# Fitting a helical minibinder to the loops of a YceI family protein

This site on a YceI family protein from Nocardia poses a problem of shape and solvation. It consists mostly of loops, where aromatic and aliphatic side chains lie among polar and positively charged groups. A binder has to cover the oily surfaces without stranding the polar ones away from water.

Target sequence: MSGRIDRTGKWELDPATAEIGFSARGFWGLIPVSGRFSRVRGGITWGQDETATVLLEMQAASVTTGLALRDRHLREPGFLDVETHPLISFHGRAVAGGPMRLDVEGALAARDAATELRLEVDLESHGPDLIATTSTRIDLSALGIAPPLAIVRPRVTLAIRGELIRSAMPGQ

Starting minibinder, 78 residues: MIAERMERLFERALDRGRAEGALTPESIERVRQDAAAMYAQEMAAEYGLSPDAAERARRDFYRRLQRLARRYLRRHGL

Co-folded model of the target and the binder:
């Protein structure tokens, strides 16, 4: 059934429903730390040959963990350096997939570095729209974030969920 | 009760940092700041504190954790 659905075109992430969360371990592994980015954009573009590209951009300054002092530290030059590098972005291409799944390989860019990242994107139909979800692990040291205090563990889980809304296309 | 639990958490964090060789004046200060903020957040949620009262609670606990950290370091010869 779903294999007959034509998804060709640009599908934009609805910023009103987008949830970009992360989780890590603080106090040298003792406690959980979680947070989110509240200003994001992105989407998936399908080509006619079943190719797909994925774009995600988030405003680095929109990070929050619920502790104002920690949020300030996250924005500093030693961590996200949001004044110099306001955007965190991902660009990728599907390397496998089907109607309910995309396996995406690409790069996450933050600060002045980038790291390769694989996304396993689950897709679910929601009326004319899609719901996309994915979860992946990131190593902060690959982005040049070397926490000299070592308080936060460098392996972070990133979880993304949101609705994808198909853009109107002329003549189609 | 919240204070006692948070003091125990702070000491356990120092134990972890010491075991990893990562305990420095800077790392202790960062953990102390965070633990005080967590304390104030729990106090505000539990007792409905105003923002001003929560900030006073944070500052008072932050100072209390300084004394605790000094005793901890002395106890471990640091």
């Amino acid at each position: 059934m779903s294999g007959r659905i034509d998804r060709t075109g640009k599908w934009e992430l609805d910023p009103a429903t987008a949830e970009i969360g992360f989780s890590a371990r603080g106090f040298w592994g003792l406690i959980p730390v979680s947070g989110r980015f509240s200003r994001v954009r992105g989407g998936i573009t399908w080509g006619q040959d079943e190719t797909a590209t994925v774009l995600l951009e988030m405003q680095a300054a929109s990070v929050t963990t619920g502790l104002a002092l920690r949020d300030r530290h996250l924005r500093e030059p030693g961590f996200l350096d949001v004044e110099t590098h306001p955007l965190i972005s991902f660009h990728g291409r599907a390397v496998a997939g089907g109607p309910m799944r995309l396996d995406v390989e690409g790069a996450l860019a933050a600060r002045d570095a980038a790291t390769e990242l694989r996304l396993e994107v689950d897709l679910e139909s929601h009326g004319p729209d899609l719901i996309a979800t994915t979860s992946t692990r990131i190593d902060l040291s690959a982005l040049g974030i070397a926490p000299p205090l070592a308080i936060v563990r460098p392996r972070v889980t990133l979880a993304i969920r949101g609705e994808l809304i198909r853009s109107a296309m002329p003549g189609q | 009760m919240i204070a006692e639990r948070m003091e125990r958490l702070f000491e356990r964090a120092l134990d972890r940092g010491r075991a990893e060789g990562a305990l420095t004046p800077e790392s202790i200060e960062r953990v102390r700041q965070d633990a005080a903020a967590m304390y104030a957040q729990e106090m505000a949620a539990e007792y409905g504190l105003s923002p001003d009262a929560a900030e006073r609670a944070r500052r008072d606990f932050y100072r209390r954790l300084q004394r605790l950290a000094r005793r901890y370091l002395r106890r471990h010869g640091l």

All structures and effects on binding described here are computed rather than measured. Each variant is made from the best design so far, called the working design, and is compared with it.

## Helix 2 at the target's aromatic pair

The first substitution is Val31→Phe, in binder helix 2. The valine rests against target Phe27, Trp28 and Ile151. The change is predicted to hurt binding severely. No reliable bound arrangement emerges, so there are no new contacts to inspect, but a phenyl ring is probably too large for this space.

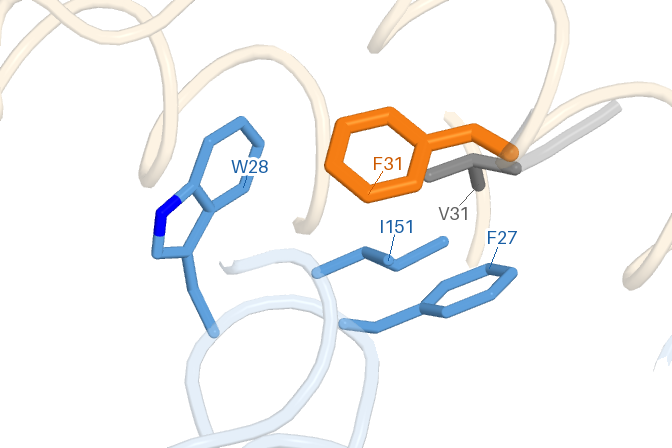
Val31→Phe beside target Phe27, Trp28 and Ile151, with the old side chain in gray, the new one in orange and target residues in blue. These views use one predicted model apiece and draw its polar contacts as dashes; the description keeps to bonds found in a majority of the models.

Val31→Ile lengthens the same valine by a single carbon, next to the same target residues. Following this substitution, the modelled complex shows greatly impaired binding, and its geometry is again uncertain. Both replacements are hydrophobic, which suggests that size is the limit here. Valine stays.

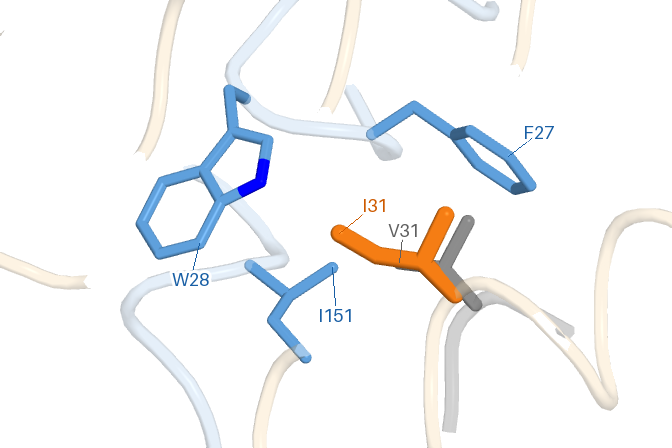
Val31→Ile beside target Phe27, Trp28 and Ile151.

## Helix 1 along the target's Trp28 loop and adjoining strand

Arg16→Asn shortens a binder residue that hydrogen-bonds to the backbone of target Trp28 and lies against Trp28 and Leu30. For this variant the prediction is no real gain, no real loss. Asparagine gives up the packing but keeps the hydrogen bond, which may therefore be the more useful interaction. The working design retains arginine.

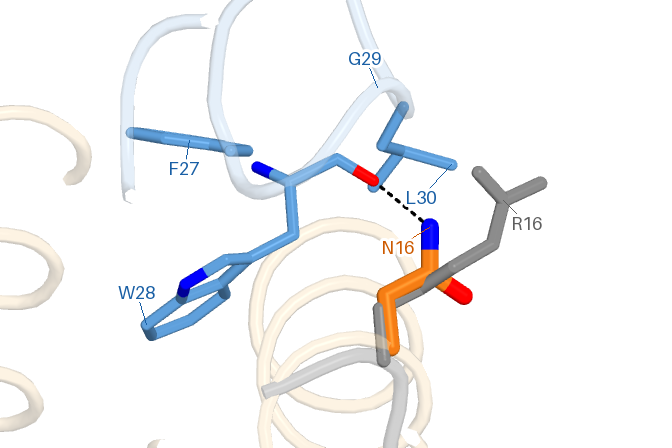
Arg16→Asn with target Phe27, Trp28, Gly29 and Leu30.

One helical turn earlier, Arg12→Trp replaces a side chain that leans on target Leu30. In this variant, the binder's predicted hold on the target is far weaker, and the binder cannot be placed with confidence. A rigid indole may not fit where a flexible arginine can bend toward water.

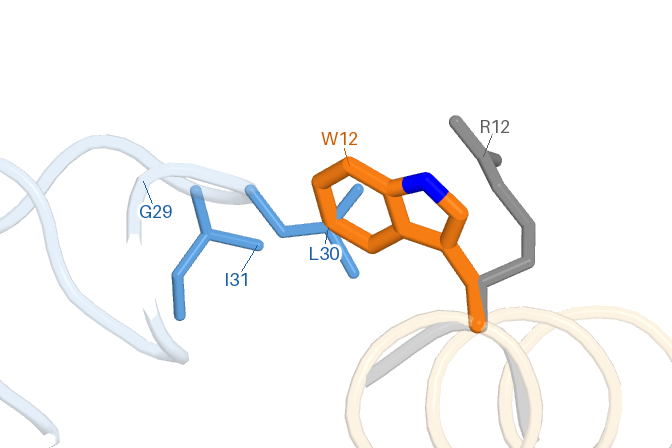
Arg12→Trp, laid onto the working design's pose, with target Gly29, Leu30 and Ile31.

Ala13→Gly removes the methyl group with which the binder's alanine meets target Phe27. The change is expected to hurt binding. Glycine only grazes target Phe27, Trp28 and Leu30, and binder Met38 also loses touch with Phe27. The methyl probably fills a small gap, and glycine tends to destabilize helices as well.

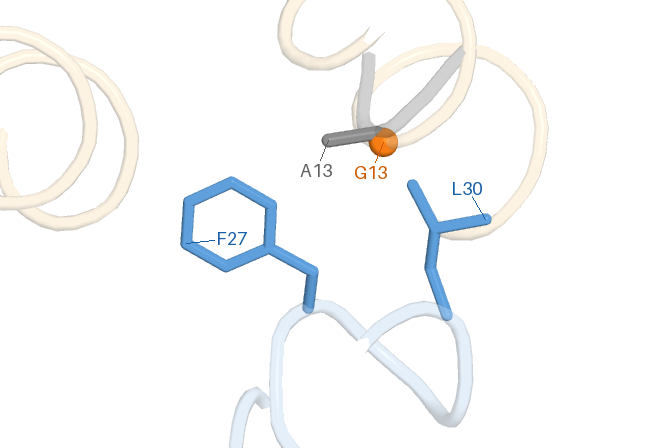
Ala13→Gly with target Phe27 and Leu30.

Glu20→Gln neutralizes a binder residue that lies against target Trp28 and forms a salt bridge with target Arg153. Following this substitution, the computed complex shows impaired binding. Glutamine keeps the tryptophan contact but loses the salt bridge. Since the two side chains are nearly the same shape, the missing charge is the likely cause.

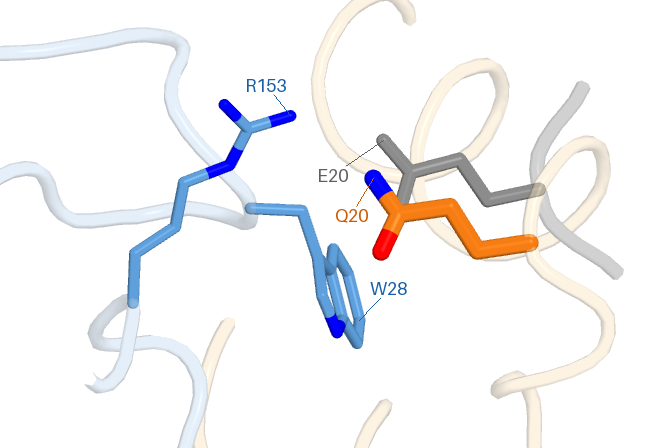
Glu20→Gln with target Trp28 and Arg153.

Leu9→Tyr puts a phenol where the binder's leucine nestles against target Leu30 and Ile31. This variant is one to drop, as it is predicted to bind far worse. It yields no trustworthy bound structure. A long, flat side chain with a polar tip plausibly matches this aliphatic patch poorly.

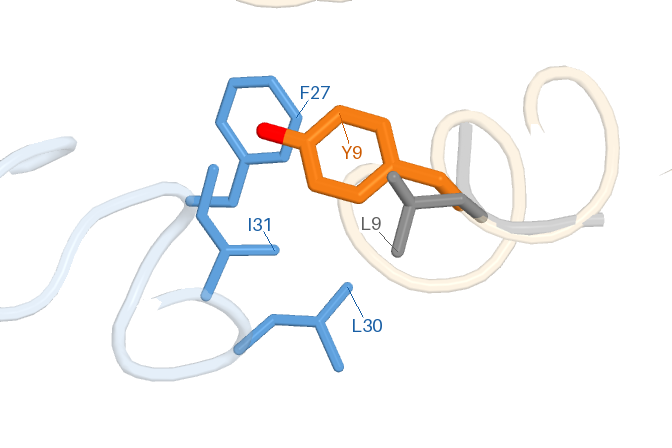
Leu9→Tyr, laid onto the working design's pose, with target Phe27, Leu30 and Ile31.

## Helix 2 opposite target Leu67 to His73

Ala37→Ile enlarges a binder residue that only brushes target Leu67. In this variant, the binder's modelled hold is weaker. Isoleucine reaches target Leu69 and binder Leu9 picks up target Phe27, but binder Met38 loses target Leu67. The added bulk may shift the helix at the expense of existing packing.

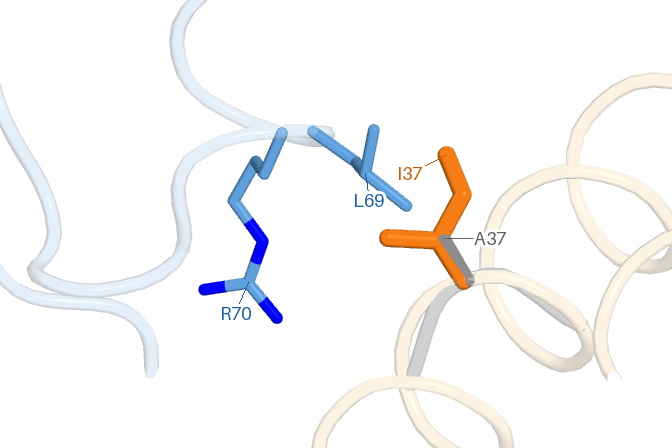
Ala37→Ile, with the earlier binder laid onto the new pose, beside target Leu69 and Arg70.

Asp34→Tyr replaces a binder carboxylate that sits against target Phe27. The change is predicted to help binding, and the variant becomes the working design. Tyrosine keeps Phe27, extends to target Leu67, Leu69, Arg70, His73 and Ile151, and hydrogen-bonds to His73. Meanwhile, binder Arg30 gives up its packing and hydrogen bond with His73 and meets target Pro148, and binder Ser27 loses target Leu149. The ring probably suits this largely nonpolar hollow better than a charge that is costly to bury, and its hydroxyl has a polar partner.

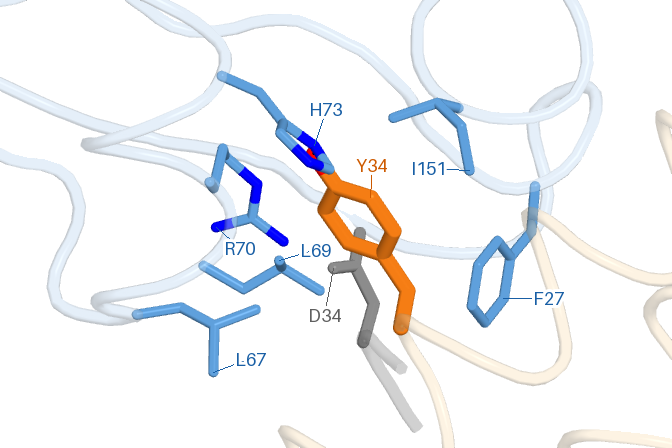
Asp34→Tyr among target Phe27, Leu67, Leu69, Arg70, His73 and Ile151.

## The contact faces of both helices

In helix 1, Gly17→Ala adds a methyl where the binder scarcely reaches target Trp28. Following this substitution, the modelled complex shows impaired binding. Alanine now touches Trp28, but binder Glu20, Ala22 and Leu23 all lose it, and binder Arg16 comes close to the like charge of target Arg153. Although alanine usually favors a helix, here it seems to wedge the tryptophan away from its other partners.

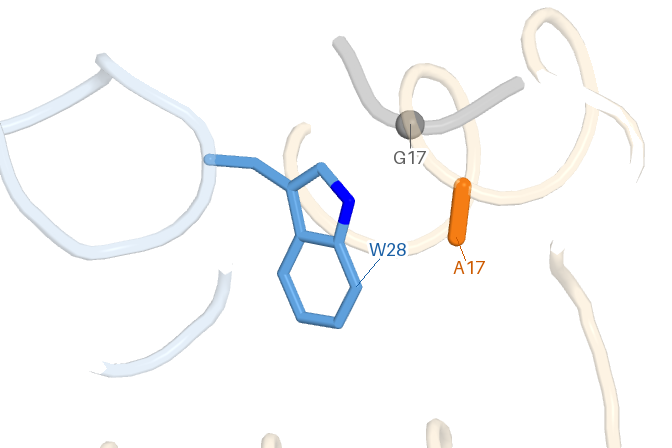
Gly17→Ala beside target Trp28.

Ala37→Met places a long, flexible side chain in helix 2, where the working design's alanine now contacts target Leu69. This variant is discarded, since it is expected to bind worse. Methionine spans target Leu67 and Leu69, and binder Gln33 gains Leu69, while binder Arg30 loses target Pro148. These contacts do not readily explain the result, though the isoleucine variant also suggests limited room.

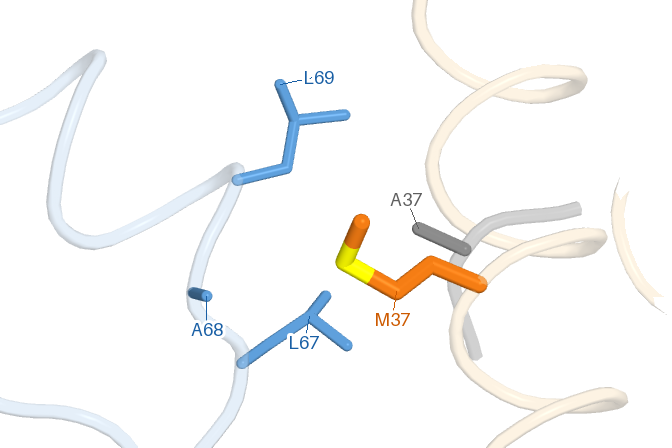
Ala37→Met with target Leu67, Ala68 and Leu69.

Arg30→Thr shortens a helix 2 residue that now lies on target Pro148 and Ile151. In this variant, the binder's predicted hold is stronger, so Thr30 joins Tyr34 in the working design. Threonine settles against target Ala150 and Ile151, while binder Leu23 loses target Trp28. With the arginine's bond to target His73 already gone, a compact, neutral residue may fit this nonpolar loop at less cost. The benefit is seen with Tyr34 present and may depend on it.

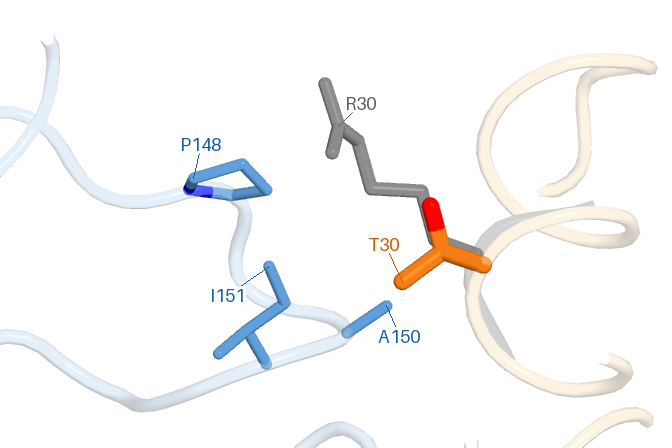
Arg30→Thr with target Pro148, Ala150 and Ile151.

Back in helix 1, Ala13→Lys introduces a long, charged side chain where alanine meets target Phe27. The change is predicted to hurt binding badly, and no dependable complex is obtained. Lysine probably lacks both room and a way to keep its charge hydrated.

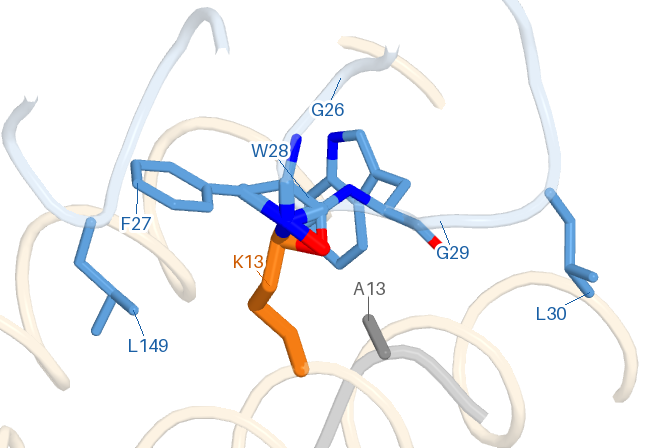
Ala13→Lys with target Gly26, Phe27, Trp28, Gly29, Leu30 and Leu149.

Ala37→Gly removes a binder methyl that by now touches both Leu67 and Leu69 of the target. Following this substitution, the computed complex shows impaired binding. Glycine merely skims Leu67, and binder Leu9 loses target Phe27, although binder Leu23 regains target Trp28. Taken with isoleucine and methionine, this points to a space about the size of alanine.

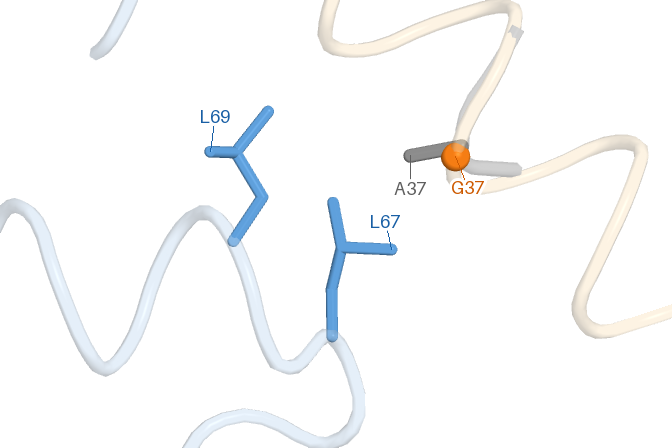
Ala37→Gly with target Leu67 and Leu69.

Ala13→Gly recurs, now in the binder carrying Tyr34 and Thr30, where the alanine still rests on target Phe27. This variant is dropped, with binding predicted to be worse. Glycine again makes only glancing contact with target Phe27, Trp28 and Leu30. Binder Glu20 also loses Trp28, and binder Arg16 approaches the positive charge of target Arg153. A penalty in both backgrounds supports a role for the methyl itself.

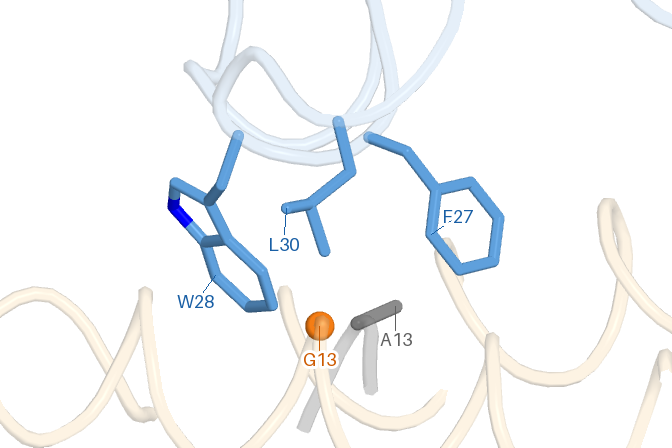
Ala13→Gly with target Phe27, Trp28 and Leu30.

## The interface as a whole

The best design carries Asp34→Tyr and Arg30→Thr. It is predicted to bind far better than the starting design, and its interface is modelled with confidence.

Final sequence: MIAERMERLFERALDRGRAEGALTPESIETVRQYAAAMYAQEMAAEYGLSPDAAERARRDFYRRLQRLARRYLRRHGL

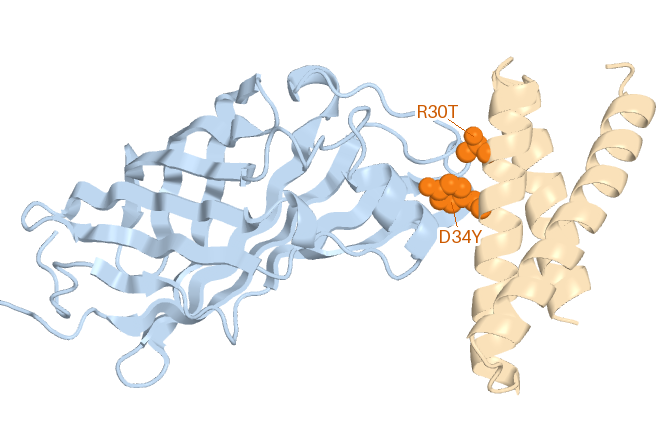
The final complex, with the target in pale blue, the binder in pale orange and the substituted side chains, Thr30 and Tyr34, as orange spheres.

The predictions favor a binder whose helices close around target Phe27 and Trp28. On helix 2, they favor tyrosine at 34, to span the nonpolar hollow and hydrogen-bond to target His73, together with compact threonine at 30, valine at 31 and alanine at 37. Binder Met38 adds hydrophobic packing and Gln41 bonds to the backbone of target Gly66, though neither is varied here.

On helix 1, they favor aliphatic leucine at 9, flexible arginine over tryptophan at 12, alanine at 13, glycine at 17 and a negative charge at 20, facing target Arg153. Position 16 accepts arginine or asparagine, both of which hydrogen-bond to the target backbone.

The predictions argue against added bulk at binder positions 9, 12, 13, 17, 31 and 37, against glycine at 13 or 37, and against neutralizing the salt bridge. This target appears to reward hydrophobic contact only where the side chain matches the space available.